This review covers a 63-residue minibinder against the ribosomal processing cysteine protease Prp from Acholeplasmataceae, an enzyme that trims a ribosomal protein. Every structure and every binding effect described here is computed; none has been measured.

The target sequence is: MITVKFTYENKEIKKISVSGHSLYNKEGLDIVCSSVSTAVIYSIRLLEANNEKFSYTEDKEKPEITILVKESSSHTKIVLDNLKVLLEDLSKDYPKNIKIKEALK

The starting design is: HSSFSFFFSYKDYPAAILLLEKSLEYFEDQLKDDPDNKELLKIMEEIVEFIKELMEQMAEEEQ

The two are predicted to dock like this:
Amino acid sequence: MITVKFTYENKEIKKISVSGHSLYNKEGLDIVCSSVSTAVIYSIRLLEANNEKFSYTEDKEKPEITILVKESSSHTKIVLDNLKVLLEDLSKDYPKNIKIKEALK
Amino acid sequence: HSSFSFFFSYKDYPAAILLLEKSLEYFEDQLKDDPDNKELLKIMEEIVEFIKELMEQMAEEEQ
Repeated sequence: MITVKFTYENKEIKKISVSGHSLYNKEGLDIVCSSVSTAVIYSIRLLEANNEKFSYTEDKEKPEITILVKESSSHTKIVLDNLKVLLEDLSKDYPKNIKIKEALK
Repeated sequence: HSSFSFFFSYKDYPAAILLLEKSLEYFEDQLKDDPDNKELLKIMEEIVEFIKELMEQMAEEEQ
């Protein structure tokens, strides 16, 4: 199961962590894994392309990738709000493989 | 561009491209309410470039 956690500050996304394994199909054939990876990687590339103030970390052992906002901006908000929508839509399509958790409920 | 050793590889190019097309639809819907939003248009242009990159990579791996 993939676990996605959103942490908010001032009603904006401050941190996103994505961890675990989808277990939908064999490694290399798992459309759920590929779709989640695309969403996360492209969000990072969009932030990098506009020189936004953020960081990301990767833990290969869990596995886990985390995006942390260092300085809020309209561009960062737009990119991460879209990432949230994509991951929520994927969770609706694959509810047994993706779980969404929010830190400030 | 940095290479990721991310546990979720996007080696499934058709799935990745479909996801990016869904992202474009999301932004197109937002442009209906704010059609001159230059930030949205710039982000959409970047997504189109990512789709082109994936299509090139997919074509190279099919050879």

The starting design is an N-terminal loop followed by two helices. In the loop, the binder's Phe4 sits on the target's Ile41, Ile44 and Tyr56, while Phe7 meets Val18 and Pro63. Helix 1 lays Leu19, Leu20 and Phe27 across a groove lined by the target's Thr38, Leu86, Ile78 and Asn82. Helix 2 places Ile43 against Leu46, His75 and Ile78, with polar contacts around it: Glu39 to Ser74, Lys42 to Asn50, and a salt bridge from Glu53 to Arg45. This design is the first parent.

## Mutant 1: F50Y

F50Y changes an aromatic residue on helix 2. For this mutant, predicted affinity for the target stays level with the parent. Phe50 rests on the target's Tyr42 and Arg45, and Tyr50 rests on the same pair. The ring is retained and the added hydroxyl finds no new partner, which probably explains the small effect. The parent stays.

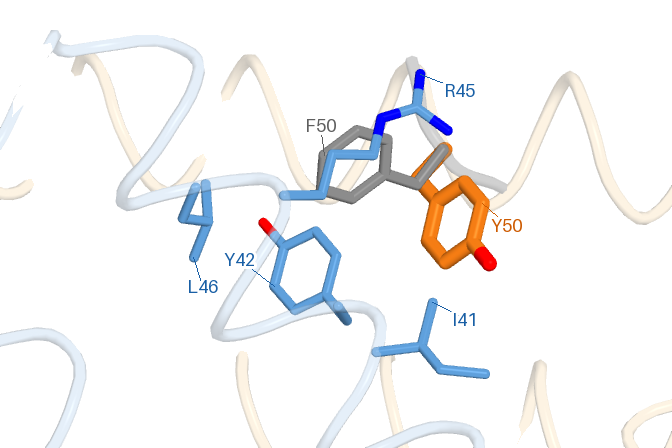
Close-up of F50Y, with the old side chain gray, the new one orange, and the target's Ile41, Tyr42, Arg45 and Leu46 blue. Only one of the repeated predictions is pictured each time, with dashes for its possible hydrogen bonds; the description keeps to bonds found in a majority of the models.

## Mutant 2: F4M, Y26F, L40I

This mutant combines F4M in the loop, Y26F on helix 1 and L40I on helix 2. Given these mutations, the model would expect binding that is unaltered, so the parent is kept. Met4 holds Ile41 but loses Ile44 and Tyr56. Phe26 keeps Val85 and gives up Asn82, and Ile40 only grazes Ile78. All three new side chains are still largely hydrophobic, which may be why the thinner contacts cost so little.

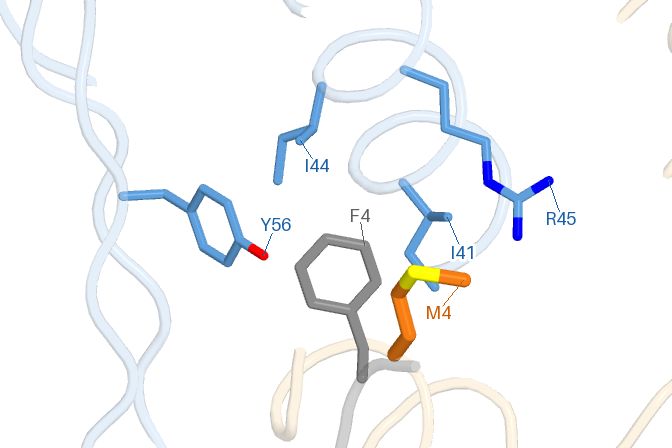
Close-up of F4M beside the target's Ile41, Ile44, Arg45 and Tyr56.

## Mutant 3: L19M, K42Q, F50M

Here L19M on helix 1 joins K42Q and F50M on helix 2. Carrying them, the binder is probably no different from the parent, which remains in place. Met19 trades the target's Thr38 and Ala39 for Ser35 while staying on Leu86 and Leu90. Gln42 preserves the hydrogen bond to Asn50, as a polar side chain can. Met50 keeps Tyr42 and Arg45 and adds Leu46.

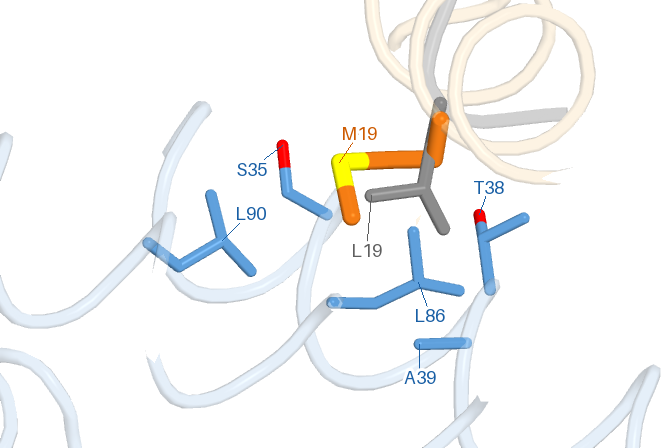
Close-up of L19M with the target's Ser35, Thr38, Ala39, Leu86 and Leu90.

## Mutant 4: F6V, F50L

F6V lies in the loop and F50L on helix 2. For this mutant, predicted affinity falls far below the parent's, and the parent stands. The local contacts don't explain it: Val6 gains a backbone hydrogen bond to the target's Glu58 and touches Lys60 and Pro63, while Leu50 keeps Tyr42 and Arg45 and adds Leu46. The losses are elsewhere, on helix 1, where Leu19 leaves Leu86 and Leu90 and Leu20 leaves Thr38. Neither mutation can be blamed separately.

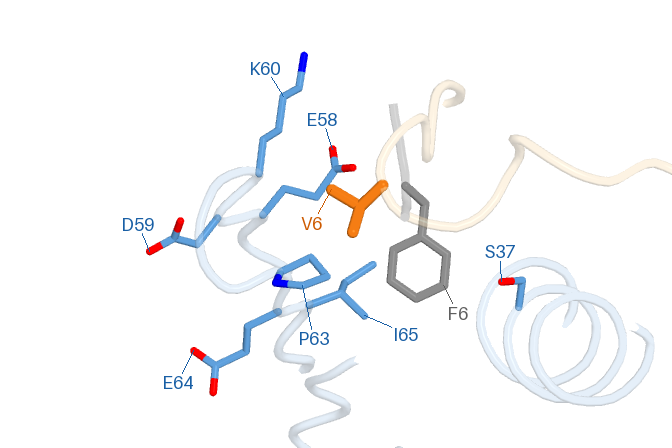
Close-up of F6V with the target's Ser37, Glu58, Asp59, Lys60, Pro63, Glu64 and Ile65.

## Mutant 5: F6N, F8E, L54G

Two loop mutations, F6N and F8E, come with L54G on helix 2. The model would expect binding that is unaltered, and the parent carries on. Glu8 loses both the packing on Ser37 and the backbone hydrogen bond to it, Asn6 makes only marginal contact with Lys60, and residue 54 has no steady contact before or after. The binder shifts: Ala15 leaves Ile31 and Leu19 leaves Leu86, but the side chain of Tyr10 now hydrogen-bonds to the backbone of the target's Ser34. Such gains may offset the losses.

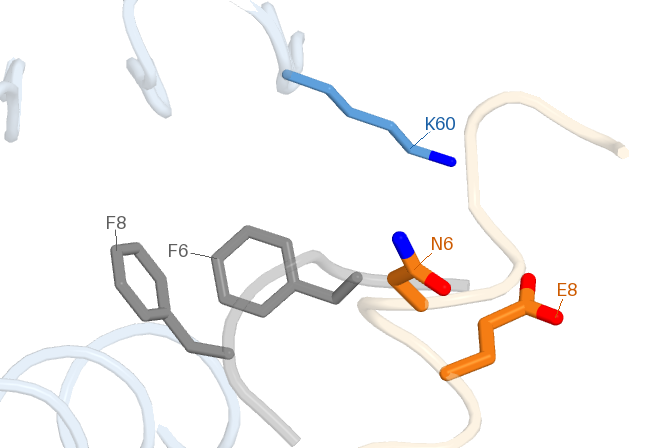
Close-up of F8E and F6N near the target's Lys60, with the old binder laid onto the new pose.

## Mutant 6: F8K, S23A

F8K is in the loop and S23A on helix 1. Carrying both, the binder is probably a stronger one than the parent, and it becomes the new parent. Lys8 has no steady contact with the target, where Phe8 had touched Ser37. Ser23 gives up its hydrogen bond to Asn82; Ala23 keeps Leu86 and adds Tyr42. A small nonpolar side chain plausibly suits that spot, but the two mutations are not tested apart.

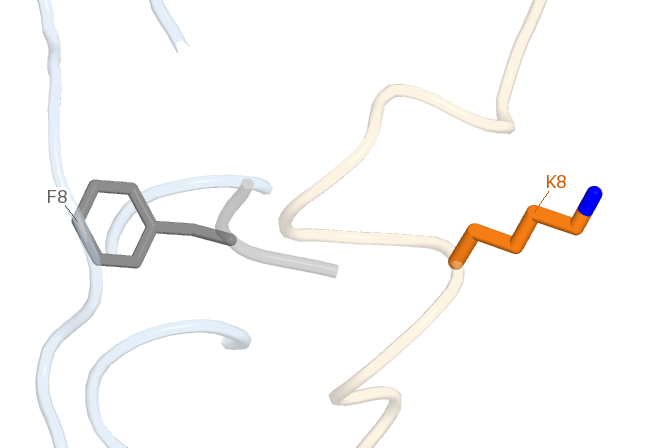
Close-up of F8K, with the old binder laid onto the new pose and no target residue close enough to be drawn.

## Mutant 7: I47T

I47T is a single change on helix 2. For this mutant, predicted affinity rises above the parent's, and it becomes the parent. Ile47 packs against the target's Tyr42; Thr47 still does, and also hydrogen-bonds to it. With nothing else changed, the gain belongs to this mutation, and the added hydrogen bond is its likely source.

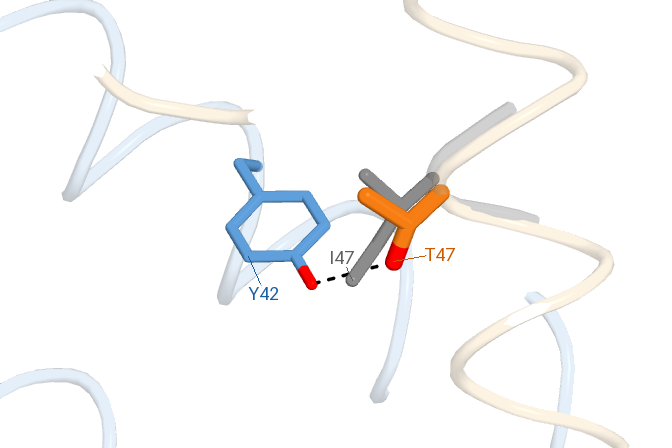
Close-up of I47T beside the target's Tyr42.

## Mutant 8: Y26V, I43L

Y26V sits on helix 1 and I43L on helix 2. Given the pair, the model would expect binding that is diminished, so the parent is unchanged. Val26 swaps the target's Val85 for Asn82. Leu43 keeps Leu46, His75 and Ile78 and even adds Val79, while Phe4 loses Glu58 in the loop. The smaller, non-aromatic Val26 may fill its site less well, though the test doesn't separate the two.

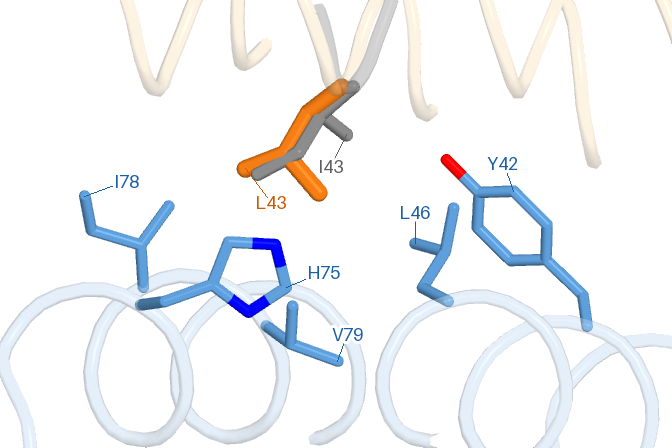
Close-up of I43L with the target's Tyr42, Leu46, His75, Ile78 and Val79.

## Mutant 9: S2L

S2L alters the start of the loop. Carrying it, the binder is probably no different from the parent, which is retained. Ser2 only brushes Ile41 and Tyr56, whereas Leu2 settles on Ile44 and Tyr56. Tyr10, meanwhile, drops its contact with Asp30. The larger hydrophobic side chain finds hydrophobic company, but that doesn't translate into a predicted gain.

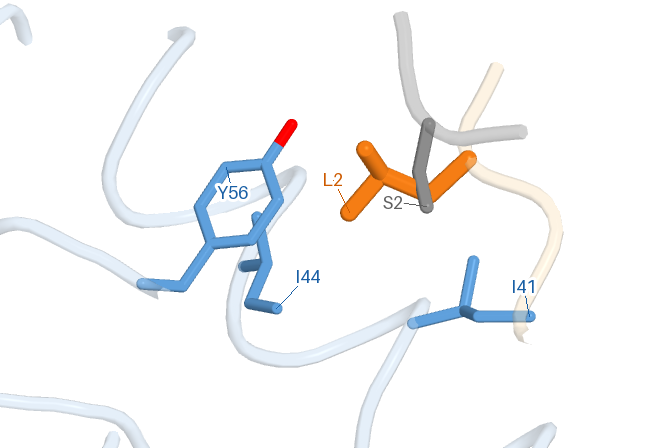
Close-up of S2L with the target's Ile41, Ile44 and Tyr56.

## Mutant 10: F6L, K22N

F6L in the loop is paired with K22N on helix 1. For this mutant, predicted affinity stays level with the parent's, and the parent remains. Phe6 has a backbone hydrogen bond to Glu58 and packs on Pro63; Leu6 instead packs on Ile65. The shorter Asn22 barely reaches Leu86, which Lys22 had covered. Glu39 picks up His75 while Phe4 loses Glu58, so the contacts roughly balance.

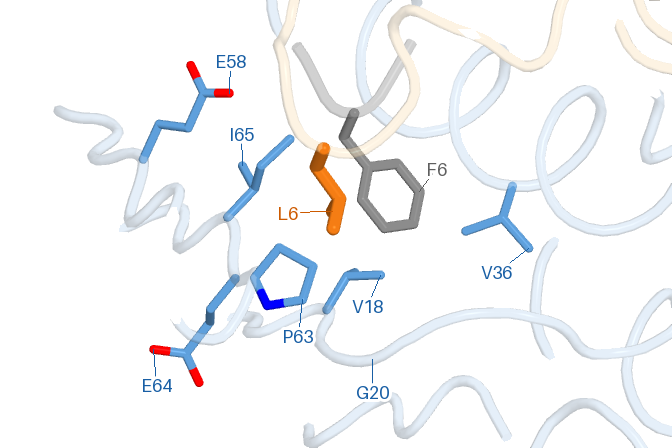
Close-up of F6L with the target's Val18, Gly20, Val36, Glu58, Pro63, Glu64 and Ile65.

## Mutant 11: D12E, L19V, D33K

D12E is in the loop; L19V and D33K are on helix 1. Given all three, the model would expect binding that is improved, and this mutant becomes the parent. Glu12 keeps the backbone hydrogen bond to Ser34 and adds packing on Asp30, Ile31 and Ser34, perhaps because its side chain is longer. Val19 holds Thr38, Ala39 and Leu86, gains Ser35 and releases Leu90. Lys33, like Asp33, has no steady contact. The improvement can't be divided among them.

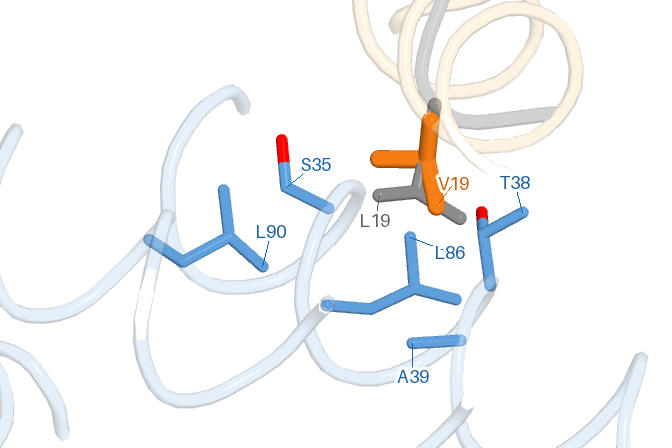
Close-up of L19V with the target's Ser35, Thr38, Ala39, Leu86 and Leu90.

## Mutant 12: F6N, E60A

F6N returns to the loop, now with E60A near the end of helix 2. Carrying both, the binder is probably no different from the parent, which stays. In this parent Phe6 packs on Val18, Glu58, Pro63 and Ile65, with backbone hydrogen bonds to Ser37 and Glu58. Asn6 keeps only a light touch on Glu58, and Ala15 loses Ile31. Residue 60 is clear of the target either way. The contacts don't explain why so much loss costs nothing.

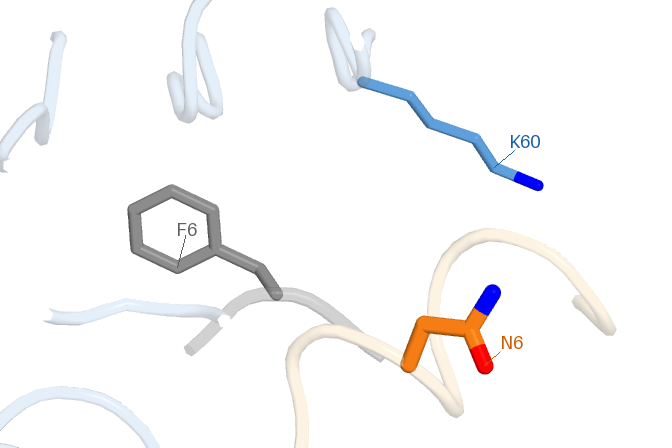
Close-up of F6N near the target's Lys60, with the old binder laid onto the new pose.

## Mutant 13: S2L, S3P, F4L

Three neighbors in the loop change together: S2L, S3P and F4L. For this mutant, predicted affinity stays level with the parent's, and the parent is kept. Leu2 gains Ile41. Leu4 keeps Ile41 and Ile65 but loses Ile44 and Tyr56, and residue 3 touches nothing steadily before or after. The new contact from Leu2 may compensate for the smaller side chain at position 4.

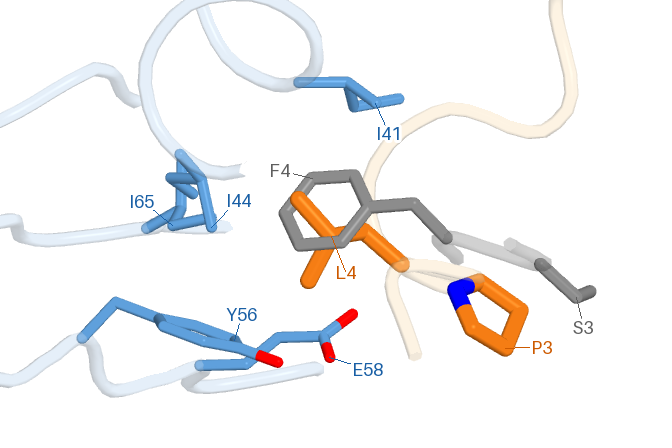
Close-up of F4L and S3P with the target's Ile41, Ile44, Tyr56, Glu58 and Ile65.

## Mutant 14: F4L, K11P, E46L

F4L and K11P are in the loop, E46L on helix 2. The model would expect binding that is unaltered, so the parent holds. Leu4 now has no steady contact at all, and Pro11 just reaches Ser34. Leu46 of the binder packs on Leu46 of the target, as Glu46 did. Lys42 loses its hydrogen bond to Asn50, and Ile43 loses Ile78. The contacts alone would suggest a penalty that the prediction doesn't show.

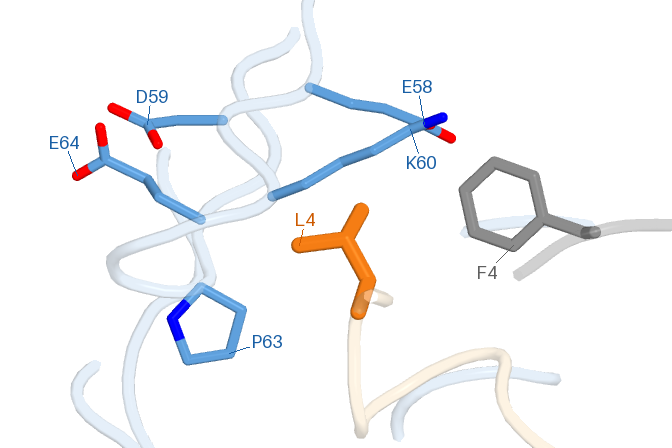
Close-up of F4L near the target's Glu58, Asp59, Lys60, Pro63 and Glu64, with the old binder laid onto the new pose.

## Mutant 15: S2L

S2L is tried by itself on the current parent. Carrying it, the binder is probably no different from that parent, which is unchanged. Ser2 has no steady contact here; Leu2 packs on Ile41, Ile44 and Tyr56, and Tyr10 gains Cys33. Phe4 already covers the same hydrophobic patch, so the extra side chain may be redundant.

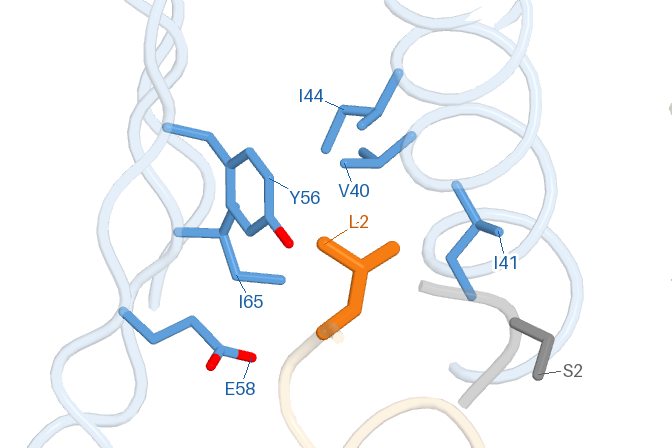
Close-up of S2L with the target's Val40, Ile41, Ile44, Tyr56, Glu58 and Ile65, and the old binder laid onto the new pose.

## Mutant 16: A15L, F27M, K42Y

A15L and F27M are on helix 1, K42Y on helix 2. For this mutant, predicted affinity falls far below the parent's, and the parent stays. Leu15 keeps Ile31, but Met27 retains only Asn82 and loses Ile78, and Tyr42 of the binder exchanges the hydrogen bond to Asn50 for packing on His75. The binder shifts, and Phe4 leaves Ile44 and Tyr56. Losing an aromatic ring at 27 and a polar partner at 42 may both contribute; the test can't apportion the damage.

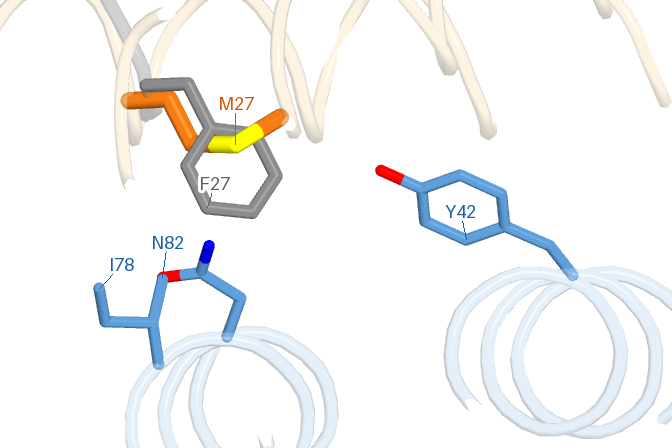
Close-up of F27M with the target's Tyr42, Ile78 and Asn82.

## What this target wants

The overall best is the parent set by D12E, L19V and D33K, which also carries F8K, S23A and I47T. It is predicted to bind far better than the starting design.

The final sequence is: HSSFSFFKSYKEYPAAILVLEKALEYFEDQLKKDPDNKELLKIMEETVEFIKELMEQMAEEEQ

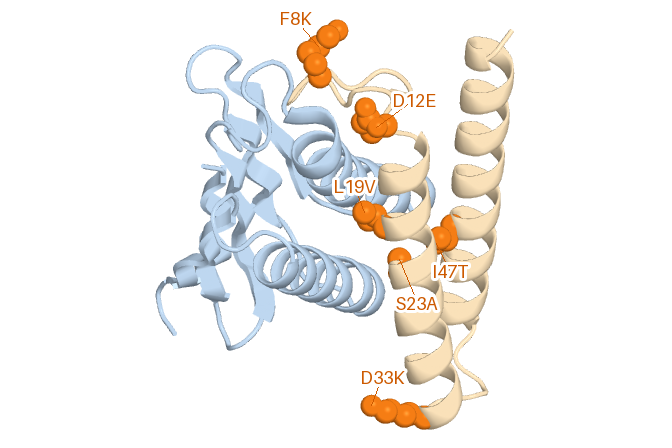
The whole final complex, target pale blue and binder pale orange, with side chains that differ from the start shown as orange spheres.

The predictions favor a binder that covers the target's Tyr42, Ile78 and Leu86 with two well-packed helices. The clearest lesson is at position 47, where a threonine that both packs on and hydrogen-bonds to Tyr42 is favored over isoleucine. Small nonpolar side chains at 19 and 23 sit in improved designs, as does glutamate at 12, but each arrived with other mutations.

At 26 and 27, aromatic side chains look the safer choice: Y26F is tolerated in combination, while Y26V and F27M appear only in weakened mutants. At 42, a side chain that can hydrogen-bond to Asn50 seems sensible, though one level mutant loses that bond. Position 50 accepts tyrosine alone and methionine in combination; leucine there is in doubt, having been tried only beside F6V.

The loop is more forgiving. Positions 4 and 6 tolerate several replacements, F6V being the doubtful one, and position 8 needs no contact with the target. Leucine at 2 adds contacts without a predicted benefit. What to avoid, then, is counting contacts as gains in themselves, and changing several helix positions at once where the packing against Ile78 and Leu86 may be disturbed.